Target, chorismate mutase: MPQETQPLPEPSTPQDPVLAAYRKSIDNIDAALIHILAERFRITQAVGEYKAKVTLPPADPDREARQIARLRKLSEEADLDPEFSEKFLRFIIDEVIRHHEKARGS

Starting minibinder: SKELYEKGKEVLEKIKAVDGDAEELQSAIEQLIELSKQEVKESNDIGKKGLYKLIILFLFMILIDVEDAQTPVEVMAFQKMAIVLARLFVKVSQ

Co-folded model of the target and the binder:
């Protein structure tokens, strides 16, 4: 009886089910991160506009240092790399401040 | 776990019910952080562990934001973010 034969897949697309599962998990985490960041920036922009409307200050100069210290401590408790968490928070803070200043100047 | 999923749904409803009260929102967020830490410990799926760690990170940031809030309007704005994260927790725990 003749056996059905199919062409082998091209070698540029190997199919490792363990590696594919990890890549899917990373893609899901990245998608979640982007959507959460988008919502967070939308909300912090709305807060910035509200603060400008009611004449609340946009930032406390000492707040960043307190936020970073607390985030690092919480990261250690949750087994997250505090160096990563600090860099991540600094990036977020800088973007929120840019958006708040844009709302006040615009 | 099924127990943590049900507790997550309860915390989601608690967060939704907060009406500008910073202490109530903080308490509910802290509960969700603890549930998420338990899911990190109990899950055998590296992808789910990553999602729970992401939830924990943003929940810490929301705690800081709520502590710094000066008005109930600000608390209600950060409540919306907490709801997003609680819904994600429930979805991952399903």
């Amino acid at each position: 009886m003749p056996q059905e034969t199919q062409p082998l897949p091209e070698p540029s697309t190997p199919q490792d089910p363990v590696l594919a599962a990890y890549r899917k998990s990373i893609d899901n985490i990245d998608a979640a991160l982007i959507h959460i960041l988008a919502e967070r920036f939308r909300i912090t922009q709305a807060v910035g506009e509200y603060k400008a409307k009611v004449t609340l200050p946009p930032a406390d100069p000492d707040r960043e240092a307190r936020q970073i210290a607390r985030l690092r401590k919480l990261s250690e408790e949750a087994d997250l790399d505090p160096e990563f968490s600090e860099k991540f928070l600094r990036f977020i803070i800088d973007e929120v401040i840019r958006h708040h200043e844009k709302a006040r100047g615009s | 776990s099924k127990e943590l999923y049900e507790k997550g749904k309860e915390v989601l409803e608690k967060i939704k019910a907060v009406d500008g009260d910073a202490e109530e929102l903080q308490s509910a967020i802290e509960q969700l952080i603890e549930l998420s830490k338990q899911e990190v410990k109990e899950s055998n799926d590296i992808g789910k562990k990553g999602l729970y760690k992401l939830i924990i990170l943003f929940l810490f940031m929301i705690l800081i934001d709520v502590e710094d809030a000066q008005t109930p309007v600000e608390v209600m704005a950060f409540q919306k973010m907490a709801i997003v994260l609680a819904r994600l927790f429930v979805k991952v725990s399903q």

All structures were generated by a model, and effects on binding were predicted from those structures rather than measured.

## Mutant 1: K37L

K37, in binder helix 2, only grazed target E77 and A78. K37L was predicted to boost binding greatly and became the working design. The leucine nestled against target L74, E77 and A78, while binder V40 reached target A78 and binder K53 hydrogen-bonded to the backbone of target D79. A nonpolar side chain probably seated helix 2 better on this partly hydrophobic surface.

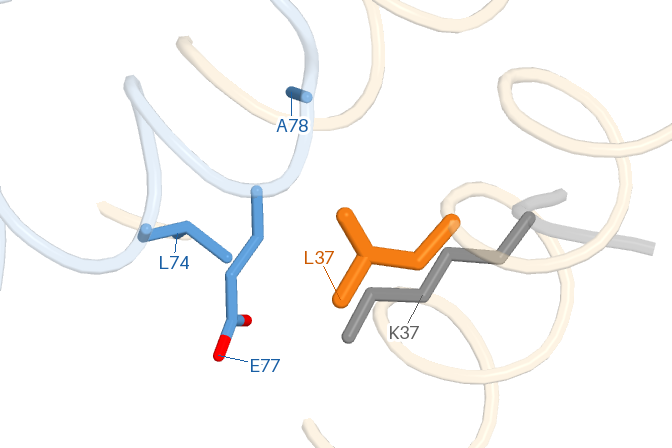
K37L beside target L74, E77 and A78, with the old side chain gray, the new one orange and target residues blue. These views use one predicted model apiece and draw its polar contacts as dashes; the discussion ignores those that don't recur across predictions.

## Mutant 2: I62T

In binder helix 3, I62 lay at the fringe of target R40. The modelled interface improved with I62T, which was carried forward. Threonine remained just as peripheral, but binder D68 gained a hydrogen bond to target Q67 and binder L88 met target I36. The contacts at position 62 itself did not explain the gain.

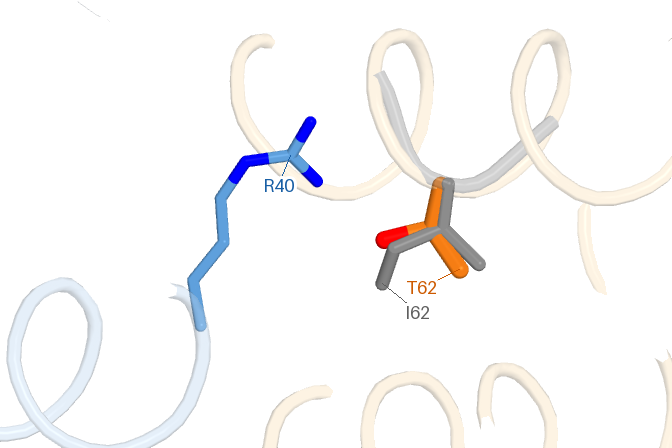
I62T near target R40.

## Mutant 3: L51I

Binder L51, in helix 3, rested on target I29. L51I left predicted binding essentially unchanged and was not adopted. Isoleucine touched target N28 and A32 as well as I29, suggesting that either aliphatic isomer covered this patch adequately.

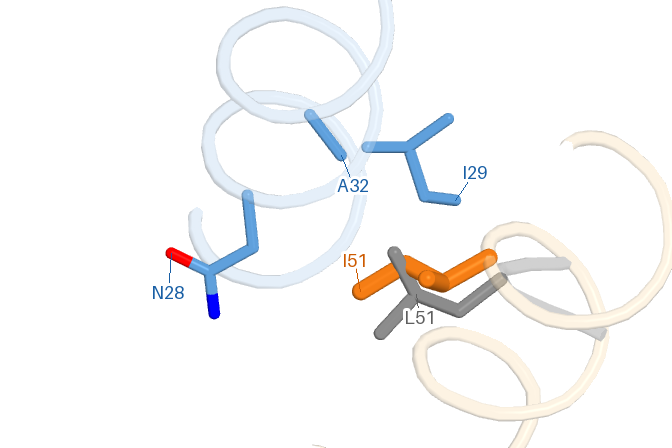
L51I with target N28, I29 and A32.

## Mutant 4: L57K

L57K replaced a leucine in binder helix 3 that lay against target F88. The modelled interface deteriorated sharply, and leucine was retained. No reliable pose emerged, so the new contacts were unknown. A likely cause was the cost of burying a charge beside an aromatic ring in a largely nonpolar site.

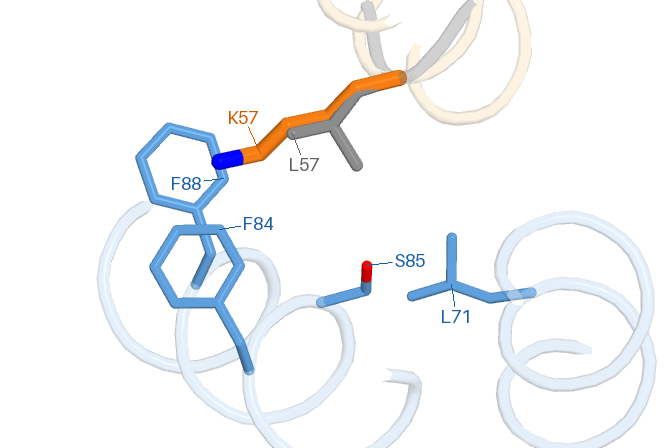
L57K overlaid on the working design's pose, with target L71, F84, S85 and F88.

## Mutant 5: L57E

Binder L57, the partner of target F88, was next changed to glutamate. L57E was predicted to diminish binding severely and was discarded. Again the binder could not be placed with confidence. That both charges fared so poorly pointed to a need for hydrophobicity at this position.

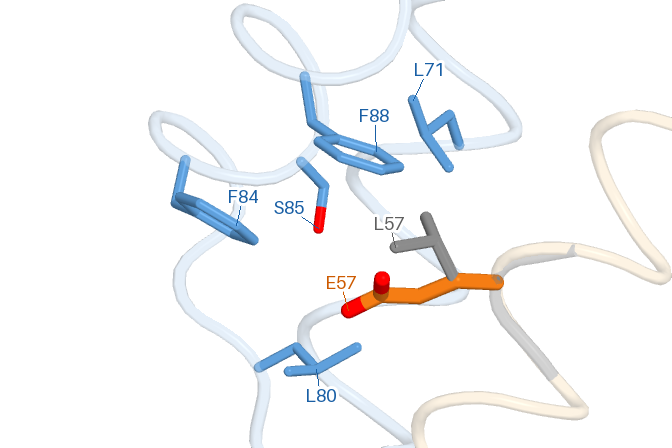
L57E overlaid on the working design's pose, with target L71, L80, F84, S85 and F88.

## Mutant 6: K53N

K53, in binder helix 3, held target D79 through a salt bridge and a hydrogen bond to its backbone. With K53N the modelled interface deteriorated, so lysine stayed. Asparagine lost both interactions and merely brushed target A78, presumably lacking the reach and positive charge needed to engage the acidic loop residue.

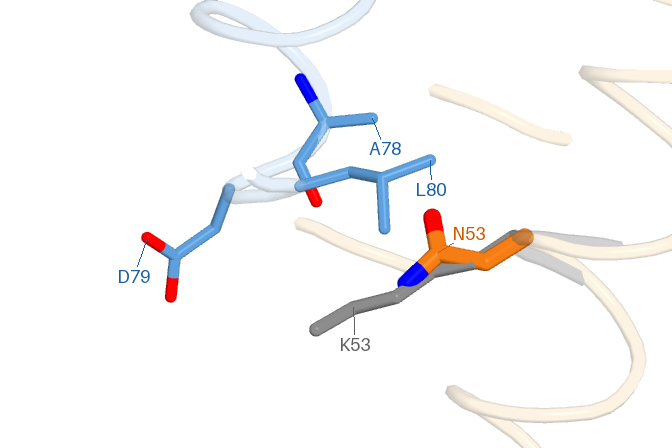
K53N with target A78, D79 and L80.

## Mutant 7: L37K

L37K restored the starting residue in binder helix 2, where leucine contacted target L74, E77 and A78. The reversion was predicted to diminish binding and was not kept. Lysine formed a salt bridge with target E77, but the leucine's packing disappeared, as did that of binder V40 on target A78. An ion pair apparently could not replace the nonpolar contact.

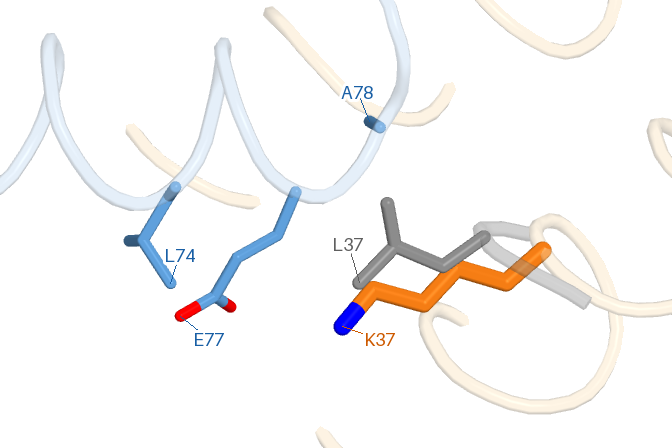
L37K with target L74, E77 and A78.

## Mutant 8: L37F and L88I

This mutant altered binder L37, set against target L74, E77 and A78, and binder L88 in helix 4, set against target I36. The modelled interface deteriorated markedly, and both leucines were retained. The new side chains kept the same partners, but binder I33 and V40 lost packing and binder K53 lost its hydrogen bond to target D79. The bulkier ring may have displaced its neighbours, although neither mutation was tested alone.

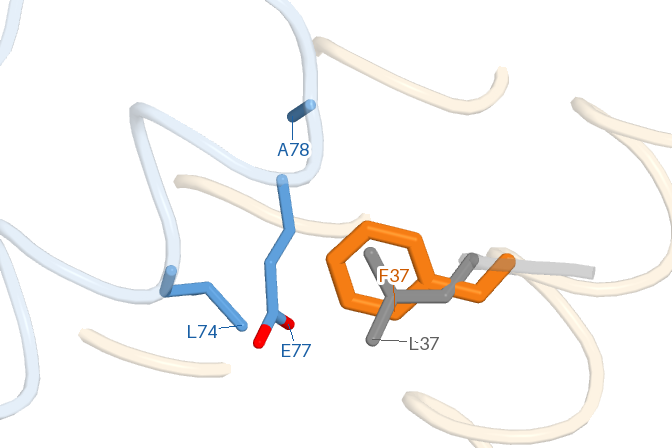
L37F with target L74, E77 and A78.

## Mutant 9: F58L

From binder helix 3, F58 spanned target L33, I36, L37, R40 and F88. F58L was predicted to diminish binding, leaving the working design as it was. Of those partners, leucine reached only I36. The smaller side chain probably underfilled a pocket that suited a broad aromatic ring.

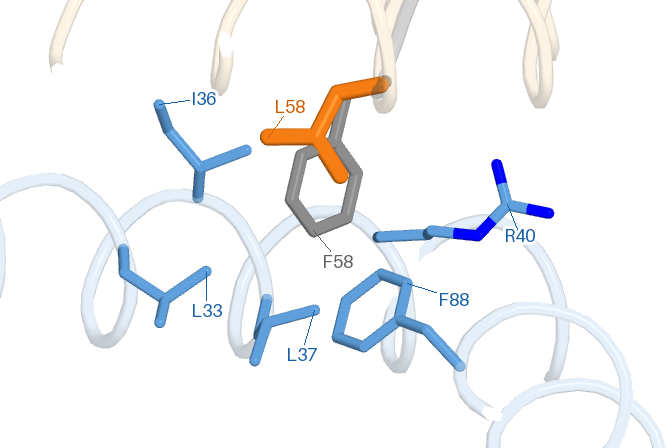
F58L among target L33, I36, L37, R40 and F88.

## Mutant 10: K41H

K41, in binder helix 2, made only glancing contact with target E77. The modelled interface was no better or worse with K41H, and lysine remained. Histidine hydrogen-bonded to the backbone of target E77, a gain perhaps offset by losses elsewhere, including the bond between binder D68 and target Q67.

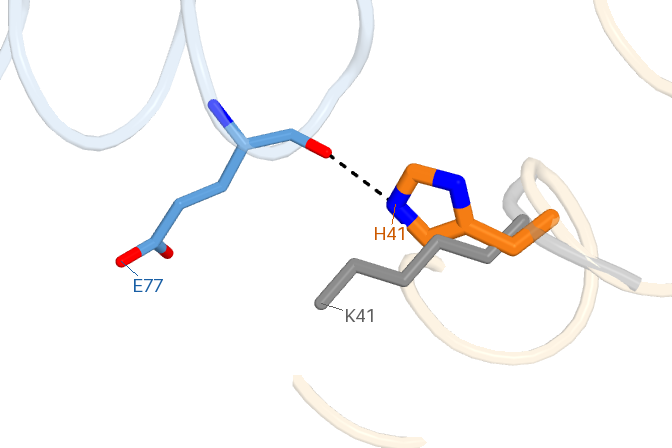
K41H beside target E77.

## Mutant 11: A77Y and L85W

Two residues in binder helix 4 were enlarged: A77, which scarcely reached target I43 and V47, and L85, which sat on target I36. Together the mutations were predicted to diminish binding greatly and were dropped. Tyrosine contacted target I43, A46 and V47, and tryptophan contacted target I36 and R40, while binder I56, I64 and D68 lost interactions. The added bulk may have shifted helix 3, but the two effects could not be separated.

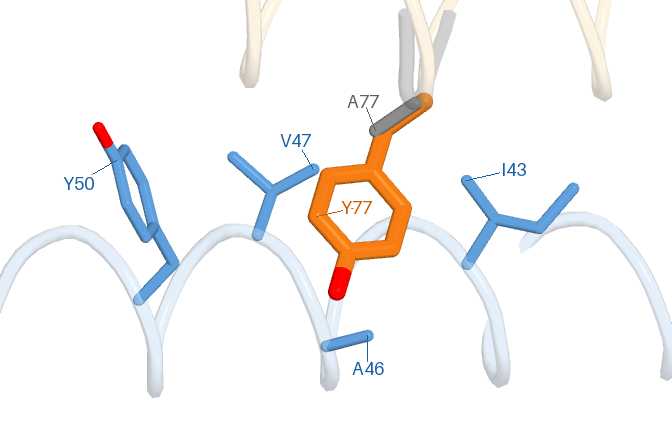
A77Y with target I43, A46, V47 and Y50.

## Mutant 12: I46R and I56L

In binder helix 3, I46 skimmed target Y22, and I56 pressed against target L74 and A78. The modelled interface deteriorated under I46R and I56L, so neither was kept. Arginine stayed marginal to target Y22, leucine retained only target L74, and binder K53 lost its salt bridge. Either the added charge or the altered branching could have been responsible.

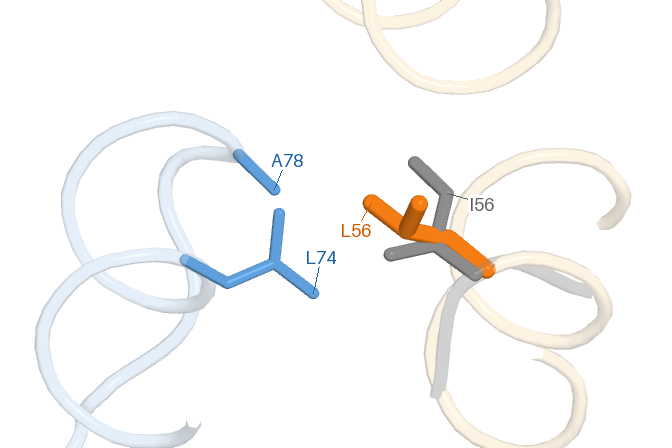
I56L with target L74 and A78.

## Mutant 13: M61H

Binder M61, in helix 3, lay among target R40, F88 and L89. M61H was predicted to diminish binding and was set aside. Histidine contacted target L89 and I92 but lost R40 and F88. A rigid, polar ring probably fitted this mostly hydrophobic space less well than flexible methionine.

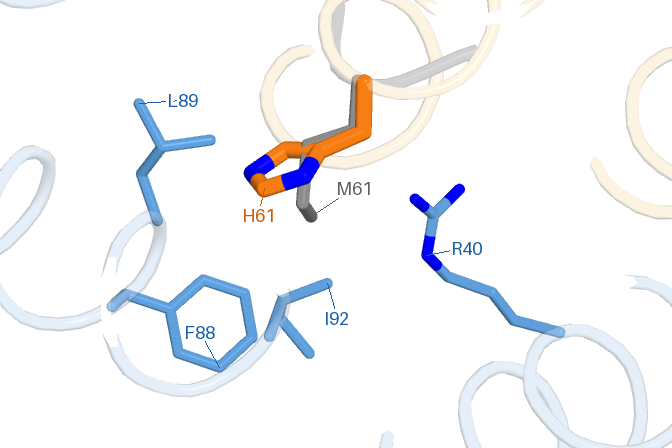
M61H among target R40, F88, L89 and I92.

## Mutant 14: L51Y

L51Y put an aromatic ring where the binder's leucine met target I29. The modelled interface deteriorated, and leucine stayed. Tyrosine touched target N28 and I29, while binder I33, I64 and D68 lost contacts farther away. Since isoleucine had been tolerated, the site seemed to prefer a medium-sized aliphatic residue.

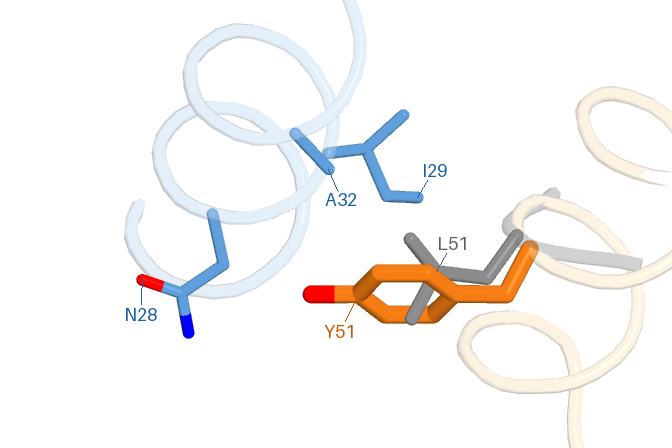
L51Y with target N28, I29 and A32.

## Mutant 15: L54Y

L54, in binder helix 3, covered target A32, L33 and I36. Its replacement by tyrosine was predicted to diminish binding and was not carried forward. The ring kept target L33 but exchanged A32 and I36 for I29 and F88, suggesting that it was too large to sit where leucine had.

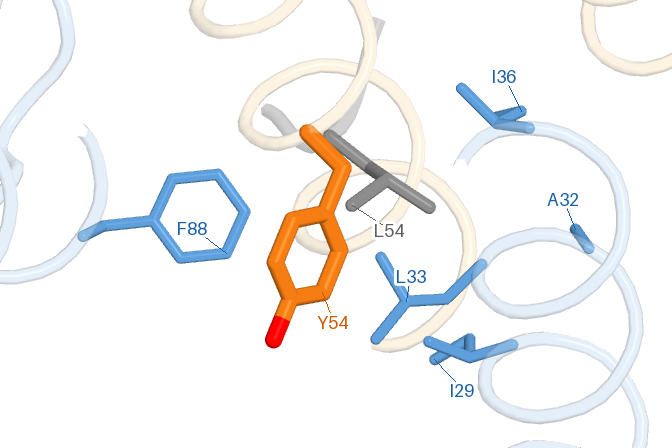
L54Y with target I29, A32, L33, I36 and F88.

## Mutant 16: V40F and K80L

Binder V40, in helix 2, contacted target A78, whereas binder K80, in helix 4, hardly met target I43. The double mutant's modelled interface deteriorated, and the working design stood. Phenylalanine added contact with target D79 and leucine remained peripheral, but binder K53 lost its salt bridge to that aspartate and binder L54 left target A32 and I36. Crowding by the ring was plausible, though K80L may have contributed.

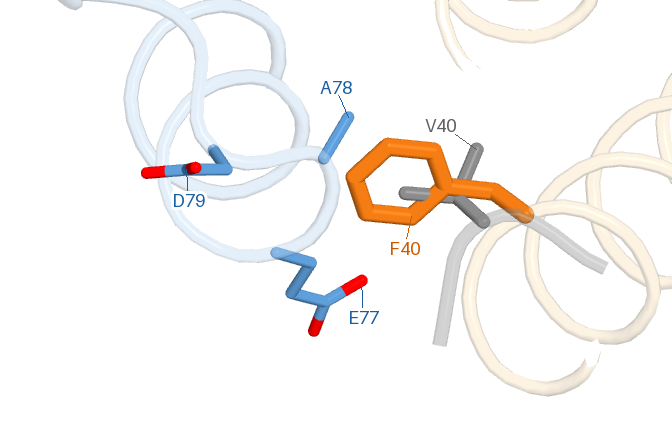
V40F with target E77, A78 and D79.

## Mutant 17: L88E

L88E introduced a charge in binder helix 4, where leucine leaned on target I36. Predicted binding stayed about level, and the mutation was not adopted. Glutamate preserved that contact and added target H35. The position probably lay near enough to the rim for the carboxylate to remain solvated.

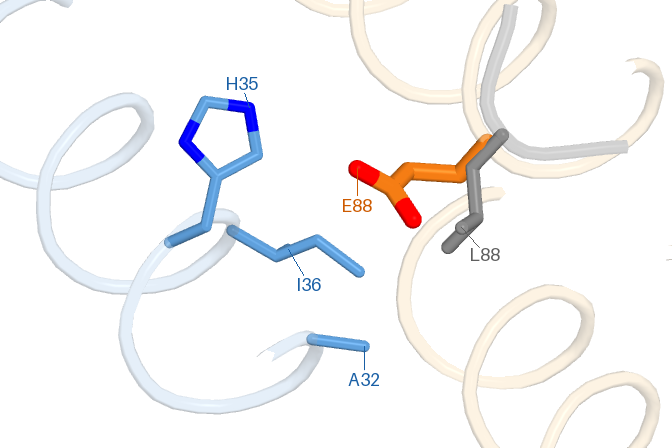
L88E with target A32, H35 and I36.

## Mutant 18: F60A and T71D

F60, in binder helix 3, lay across target R70, L71 and L74, while T71, in the following binder loop, grazed target Y50. With F60A and T71D the modelled interface improved, and both entered the working design. Alanine made little contact, whereas aspartate packed against target Y50 and hydrogen-bonded to it. Binder L57 also gained target L80 and S85, although binder L37 and I56 lost target L74. The benefit could have come from the new bond, closer seating of helix 3, or both.

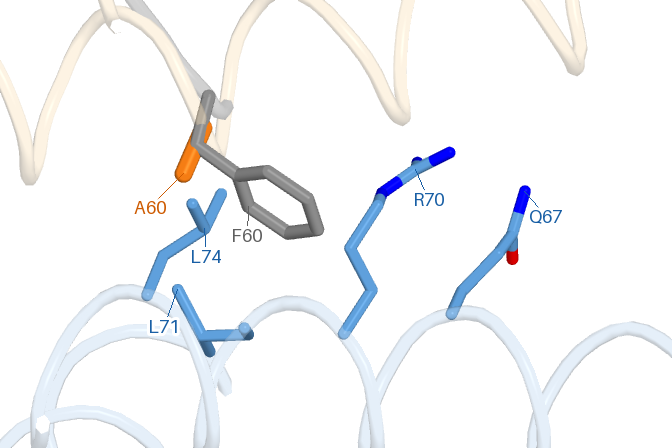
F60A with target Q67, R70, L71 and L74.

## Final design and predicted preferences

The best design overall carried K37L, F60A, I62T and T71D. Its interface was modelled with confidence and was greatly improved over that of the starting design.

Final sequence: SKELYEKGKEVLEKIKAVDGDAEELQSAIEQLIELSLQEVKESNDIGKKGLYKLIILFLAMTLIDVEDAQDPVEVMAFQKMAIVLARLFVKVSQ

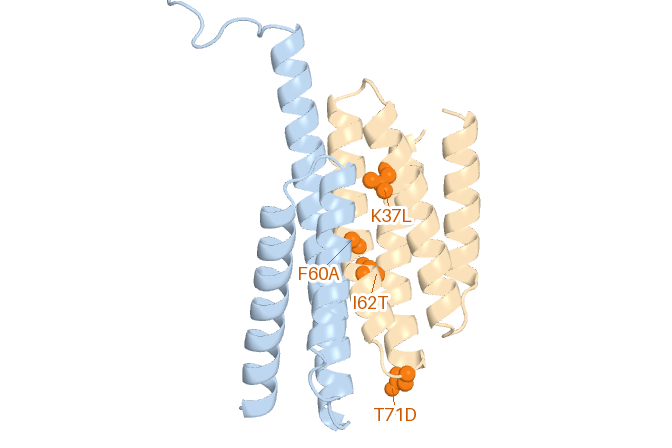
The final complex, with the target pale blue, the binder pale orange and side chains that differ from the start as orange spheres.

The predictions favored a hydrophobic core along binder helix 3: leucine or isoleucine at 51, leucines at 54 and 57, phenylalanine at 58 and methionine at 61, facing the target surface around I29, L33, I36 and F88. Binder L37 extended this packing to target E77 and A78. Around the core, lysine was favored at binder position 53 to engage target D79, and the final model paired binder D65, E67, D68 and E74 with target R40, R70, R63 and K51, respectively. Binder T62 was preferred to isoleucine, and A60 and D71 were supported only as a pair.

Binder positions 41 and 88 each tolerated a change in charge. The predictions argued against either charge at 57, shorter replacements at 53 or 58, lysine at 37, histidine at 61 and tyrosine at 51 or 54. Double mutants that added aromatic bulk to the flanking helices were also disfavored, even when they made new contacts.